# Redesigning a minibinder against mitochondrial inner membrane protease subunit 2

The target is mitochondrial inner membrane protease subunit 2 from Thripinae, or possibly one domain of it.

Target sequence: MPWRSLAALGRIIQVAVTTAVLIYPLVFQGDKFFKVRVFKVNGRSMHPCLNPYSSKCDDWVYVRDVGECEIHRGDVVTFIPPKDPSALFIKRVIGLEGDTVVKSDGASTSLITVPLGHYWVEGDNKGLSIDSQQFGPVPKSLLQSKAFYIIWPPSRWKKIFNEFSSECKPANQSEI

Starting binder: QYSAPDYLAELRAIANDPSLSRAEKIRRQRRLLRRLRDDMQENNIDFTDDQYRELYYYLYKQYPDFYFFDDYQ

A model of the two together, with the target as the first chain:
């Protein structure tokens, strides 16, 4: 390599290392300053929006505390599930308080009005999701955060699909 | 370190405090449940079935049309 190319390579490496050092606290310690900001998605209940079967890596998502943002239909949220206070689930908001939602138990369907102070949540992967279809409406006290962006792996950096957007439709529709 | 009864006592205190608005109760309960989840991952805190019922009773109590946890299972 010519001398000028070695100097340029050295500067590139220095910028990359400096950038990584500056970013590390924001990624790993930013939650001390701005609450919990990052959530690793486990499982396939949000396929294809999160952790699609085609992906070899689990998605990491940027989240904000629900006290810092308004929750709308189609938002993706994290919450403590009703039967396991040690767990944290991630699902899509299908119903707000006062909405009528369809509950299906395989043989029959019923209409449920979401009670005041609750959300109805469902996974995008309907065949694999344990959600409000099983445990009913989720009180607001159990909601923890709203997910905004996939931030890892780099090949999947994008804004999380809301159901009113045409850019990232649920895979169960695209798989048909 | 908090035990399961300690968490339940604090949850009851929040739910029954007449000086707190609903929004304030929700915020404090959310913070408490976040702390409980973190603590259970580190310390293996065990709740009995009756303690789980009490935990969720106070989370739902402040809503007019609340669902008791067992009604969905």

All structures and binding effects here came from computation, and none was measured.

## 1. R12K/R22F/I26V

In the starting binder, R12 on helix 1 had no lasting contact with the target. On helix 2, R22 grazed the target's L116 and I26 rested against its K140.

The variant's engagement with the target likely intensified a great deal, and it became the current lead. F22 settled against the target's G117, V26 stayed on K140, and K12 remained uninvolved. Elsewhere, the binder's Y63 gained hydrogen bonds to S141 and its R37 gained one to the A87 backbone, while its Y56 lost some contacts. Glycine leaves the backbone exposed, which may suit a flat ring better than a flexible, charged arginine, though no mutation was tested alone.

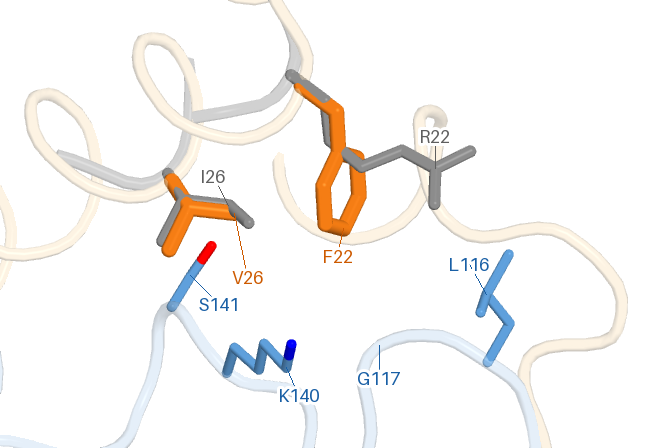
R22F and I26V near the target's L116, G117, K140 and S141, with old side chains in gray, new ones in orange and target residues in blue. Throughout, dashed lines are the polar contacts of just the one model drawn; the text follows the consensus of the predictions, so the two can differ.

## 2. F22R/V26I/R53Y

This variant restored the original residues at positions 22 and 26, which touched the target's G117 and K140. It also replaced R53, a helix 3 residue with no regular partner on the target.

Introduced into the current lead, these mutations gave a severely compromised predicted affinity. I26 touched the target's K140 and S141, but R22 and Y53 held on to nothing, and the binder's Y63 lost its hydrogen bonds to S141. This suggests that F22 and V26, singly or together, mattered in the first variant, although R53Y clouds the comparison.

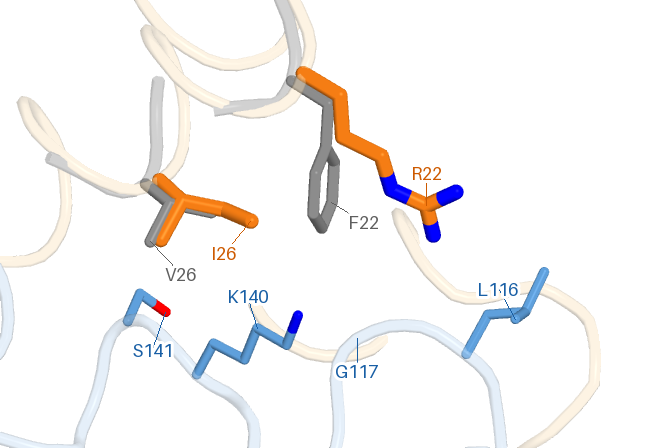
F22R and V26I beside the target's L116, G117, K140 and S141.

## 3. R37K/D38S/E42I

All three positions lie on helix 2. R37 lay against the target's I80, S86 and L88 and hydrogen-bonded to its A87 backbone. D38 had no stable partner, and E42 formed a salt bridge with the target's K35.

This variant was predicted to be a much weaker binder than the current lead, and it could not be placed reliably on the target. Lysine keeps the charge of arginine but lacks its broad, flat guanidinium group, which may be what this target loop needs. Removing both acidic residues near the target's K35 could also have hurt.

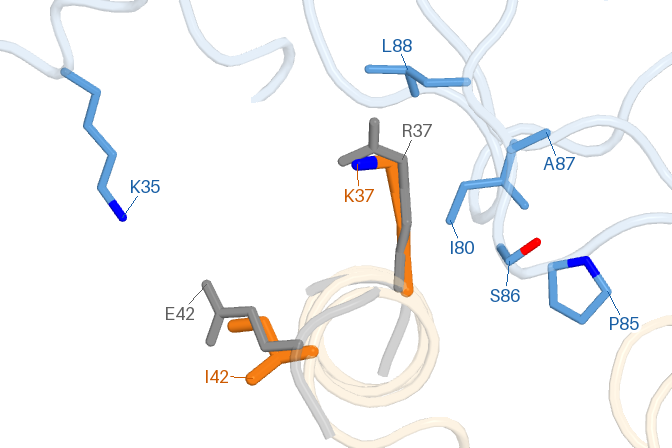
R37K and E42I with the target's K35, I80, S86, A87 and L88.

## 4. R37Y/P64F/F69L

R37, which gripped the target's I80–L88 loop, was changed along with two residues in the binder's C-terminal tail. There, P64 touched the target's L116, and F69 lay across its K103, Q134, F135 and G136.

Engagement with the target likely faded sharply, and no trustworthy binding mode emerged. Like lysine, tyrosine cannot reproduce arginine's hydrogen-bonding pattern. The tail also lost a rigid proline and an aromatic contact, so the cause remained open.

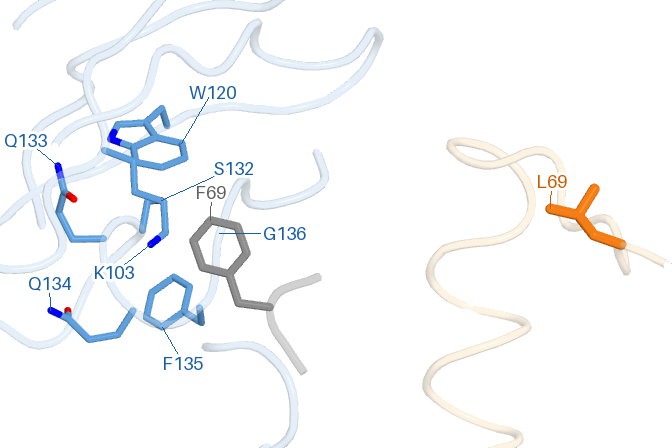
F69L, with the variant laid onto the earlier design's pose, near the target's K103, Q134, F135 and G136.

## 5. Y52I/P64G/D65G/F68Y

Y52 on helix 3 leaned on the target's P85. In the binder's tail, P64 contacted the target's L116, while D65 and F68 only brushed its P115 and F135, respectively.

With these mutations, the computed affinity was badly compromised and the binder's position became uncertain. Adjacent glycines would make the tail more flexible and costlier to order on binding. That is a plausible explanation, though Y52I also removed a ring from the interface.

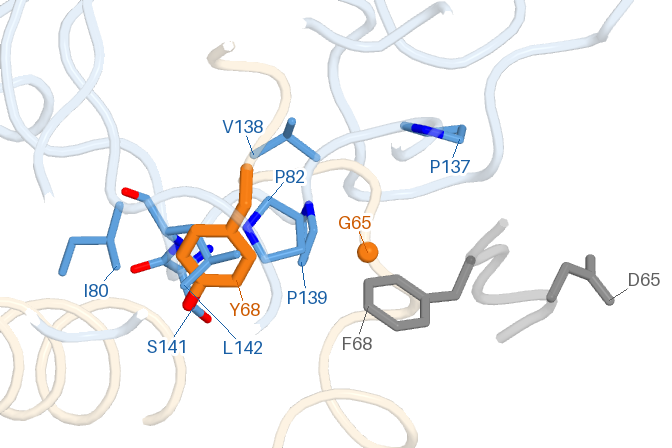
D65G and F68Y, overlaid on the earlier design's pose, with the target's P82, P137, P139 and L142.

## 6. R30A/L59H/F68Y

R30 on helix 2 rested on the target's V66 and hydrogen-bonded to the backbone of its K140 and L143. L59 on helix 3 met the target's L142, and F68 skimmed its F135.

The variant was expected to bind far more weakly than the current lead, and its placement was unreliable. Alanine cannot reach the backbone groups that R30 held, and histidine brings polarity to a contact between leucines. Either could account for the result.

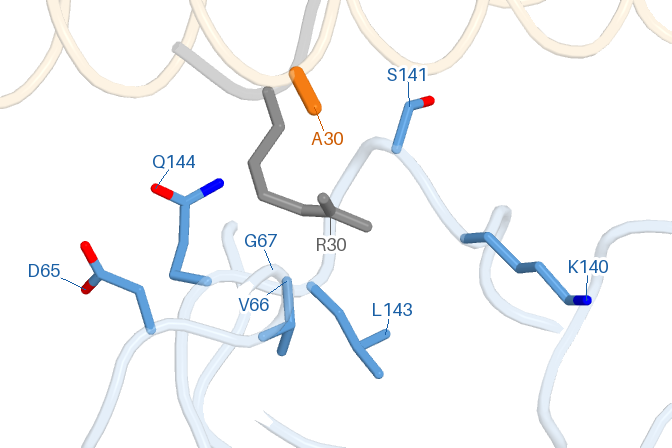
R30A near the target's V66, K140, S141 and L143.

## 7. Y60A/F68D/D70V

Y60 on helix 3 sat against the target's P139. In the tail, F68 made glancing contact with the target's F135, and D70 had no consistent partner.

This variant's hold on the target likely faded substantially. A60 only grazed the target's H118 and P139, and neither D68 nor V70 engaged. The binder's Y56 picked up contacts with P137 and P139, but its R37 and Y63 each lost hydrogen bonding. Aromatic rings stack well on proline, so shrinking Y60 probably gave up useful surface.

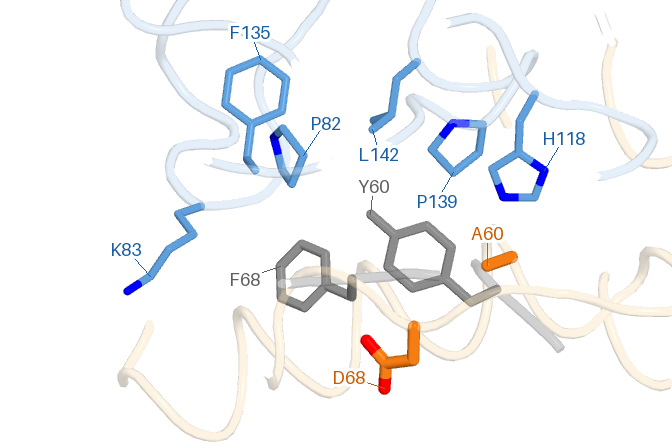
Y60A and F68D with the target's H118, F135 and P139.

## 8. R34Q/Y60H/F68K

R34 on helix 2 formed a salt bridge with the target's D65 and a hydrogen bond with its Q144. Y60 covered the target's P139, and F68 lightly touched its F135.

Together, the mutations cut predicted affinity steeply. H60 still met P139, but Q34 hardly reached D65 or Q144, and K68 found no partner. The binder's Q41 also lost its hydrogen bond to the target's S86. Glutamine is shorter than arginine and uncharged, making the broken salt bridge a likely contributor.

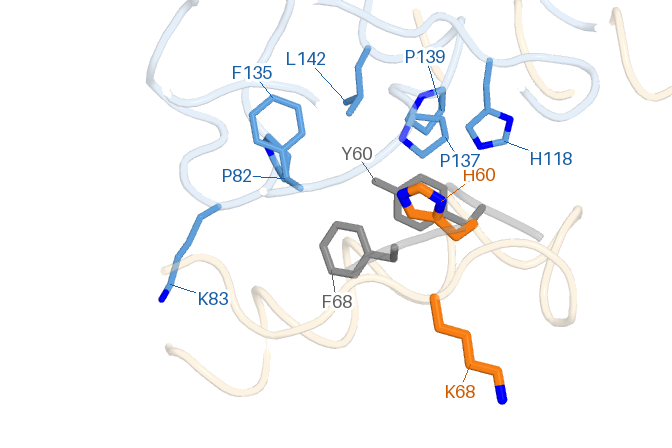
Y60H and F68K near the target's P82, H118, F135 and P139.

## 9. R34Y/D38N/Q73Y

R34, the partner of the target's D65 and Q144, was changed again. D38 had no persistent contact, and the binder's last residue, Q73, brushed the target's K83.

This variant was modelled as a far weaker binder than the current lead, with no dependable docking position. Tyrosine, like glutamine, offers no positive charge to the target's D65. Both results fit a need for that charge, though other mutations were present each time.

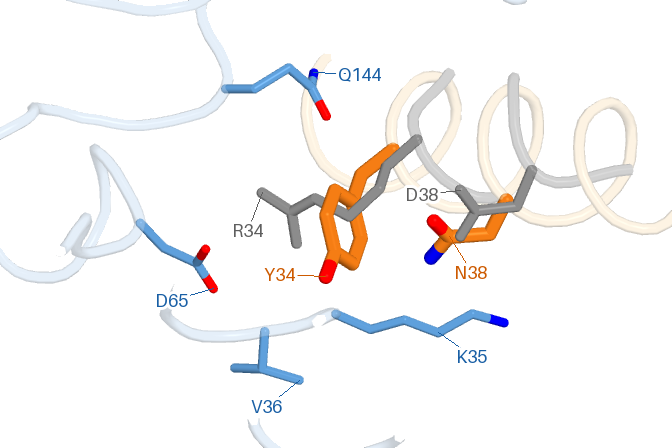
R34Y and D38N beside the target's K35, D65 and Q144.

## 10. Y60F/Y63F/F66L

Y60 rested on the target's P139. Y63, just beyond helix 3, nestled against the target's G117, H118 and P139 while hydrogen-bonding to the K140 backbone and to both the backbone and side chain of S141. F66 had no lasting contact.

Engagement likely fell a long way. F63 kept the same packing partners but lost the hydrogen bonds. F60 retained P139 and added the target's P82, and L66 stayed uninvolved. With the ring contacts preserved, the missing Y63 hydroxyl is the most natural suspect, although it was not isolated.

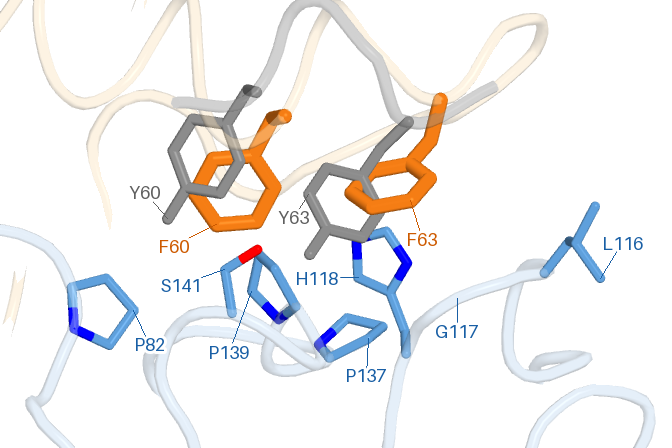
Y60F and Y63F with the target's P82, G117, H118, P139 and S141.

## 11. E42A/Y52T/Q62P/D71Y

E42 formed a salt bridge with the target's K35, Y52 lay on its P85, and Q62 grazed its S141. D71, in the tail, had no regular partner.

Introduced into the binder, this set gave an improved predicted affinity, and the variant became the current lead. Y71 lay against the target's P82, K83 and F135, and its backbone hydrogen-bonded to K83. T52 also met K83, while A42 and P62 made no sustained contact. The binder's D38 took over the salt bridge to K35, and its V26 and Q29 gained packing against S141. The new aromatic contact may have secured the tail, but the four mutations share the credit.

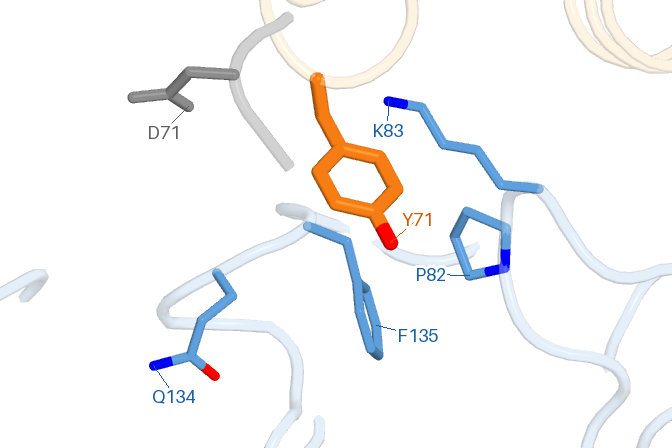
D71Y near the target's P82, K83, Q134 and F135.

## 12. L36E/D65A/Y71A/Y72A

L36 on helix 2 touched the target's P85, and the binder's D65 skimmed its P115. Y71 contacted the target's P82, K83 and F135, and Y72 also rested on P82.

The variant was predicted to bind much more weakly than the current lead, and no convincing complex was found. The alanines removed the tail's rings from P82, while L36E put a charge beside the nonpolar P85. Both changes plausibly worked against this proline-rich target loop.

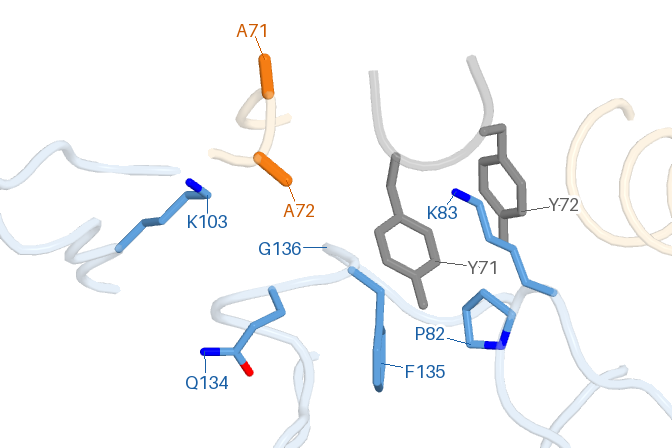
Y71A and Y72A, superimposed on the earlier design's pose, with the target's P82, K83 and F135.

## 13. Q41R/I45V/L59V

Q41 on helix 2 hydrogen-bonded to the target's S86 backbone. I45, in the following loop, had no steady partner, and L59 touched the target's L142.

This variant's engagement with the target likely intensified, making it the current lead. V59 kept the hydrophobic contact with L142, and V45 remained uninvolved. R41 only brushed S86, but the binder's R37 gained a hydrogen bond to that residue's backbone, while V26 lost its touch on the target's S141. These small exchanges do not clearly explain the gain.

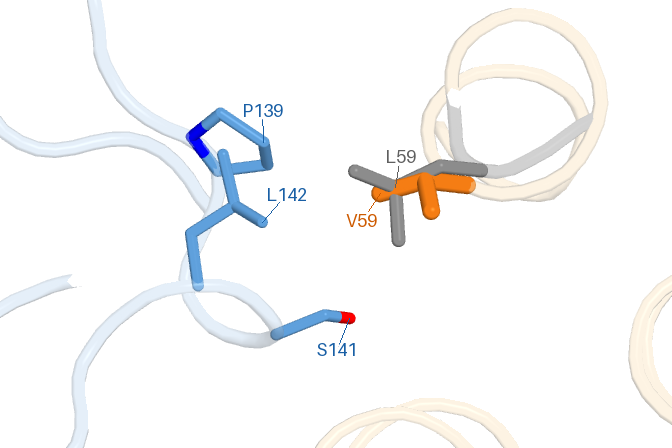
L59V beside the target's P139, S141 and L142.

## 14. R30H/L33E/D65Q

R30 contacted the target's V66 and S141 and hydrogen-bonded to its K140 and L143 backbone. One helical turn away, L33 also rested on S141. The binder's D65 grazed the target's P115.

The mutations left predicted affinity heavily compromised, and the binder's placement could not be trusted. Histidine, like alanine earlier, lacks arginine's reach. L33E may have added the cost of partly burying a charge.

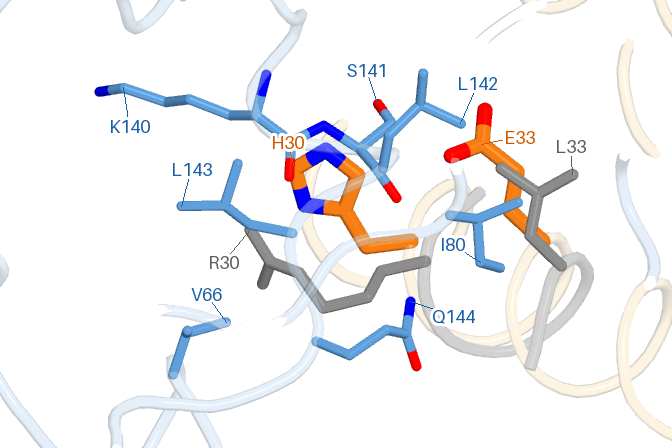
R30H and L33E, laid onto the earlier design's pose, near the target's V66, K140, S141 and L143.

## 15. L36D/M40T/Y56H/Y60N

L36 lightly touched the target's P85, and M40 lay on its P85 and S86. Y56 fitted among the target's P81, P82, K83, P85 and L142, hydrogen-bonding to the backbone of P81 and D84. Y60 covered P139.

This variant was computed to be a far weaker binder than the current lead, and it shifted on the target. D36 and T40 lost contact, and H56 kept only P82. N60 stayed on P139 and hydrogen-bonded to the target's H118. The binder's F47 and V59 found new contacts, but F22, Q29 and L33 lost packing. Smaller, more polar side chains probably could not fill the surface around the target's prolines.

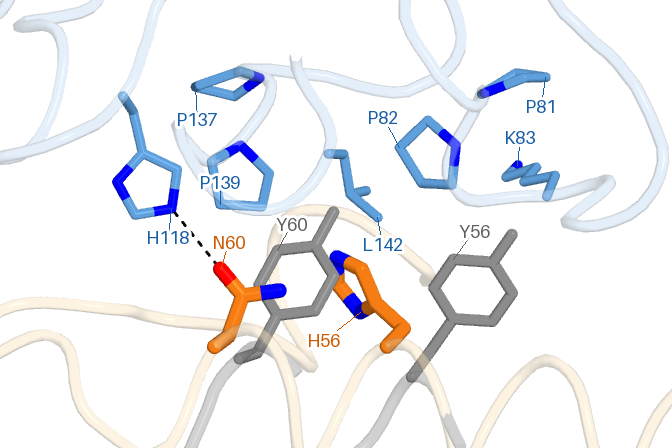
Y56H and Y60N with the target's P81, P82, H118, P139 and L142.

## What this target wants from a binder

The best design was variant 13, which carried forward the mutations of variants 1 and 11. Its interface was modelled with confidence, and it was predicted to bind far better than the starting binder.

Final binder: QYSAPDYLAELKAIANDPSLSFAEKVRRQRRLLRRLRDDMRANNVDFTDDQTRELYYYVYKPYPDFYFFDYYQ

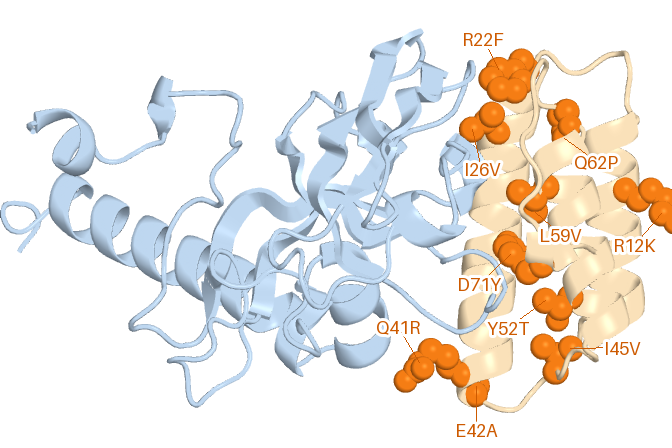
The final complex, with the target in pale blue, the binder in pale orange and side chains that differ from the start as orange spheres.

Every variant combined several mutations, so preferences at single positions are inferences. On helix 2, the predictions favor long, positively charged hydrogen-bond donors: R30 for the target's K140 and L143 backbone, R34 for its D65 and Q144, and R37 for its S86 and A87 backbone. They also favor nonpolar side chains at L33 and M40, and the pairing of F22 and V26 against the target's G117 and K140.

On helix 3 and the tail, the predictions favor tyrosines against the target's prolines: Y56 in the P81–P85 loop, Y60 and Y63 on P139, and Y71 on P82. Y56 and Y63 also supply hydrogen bonds, so their hydroxyls look worth keeping. Position 59 appears to want an aliphatic residue against the target's L142, and valine sufficed.

The predictions argue against replacing those arginines, even with lysine at 37, and against shrinking the tyrosines. They also disfavor acidic residues at binder positions 33 and 36, and swapping the tail's P64 and D65 for glycines.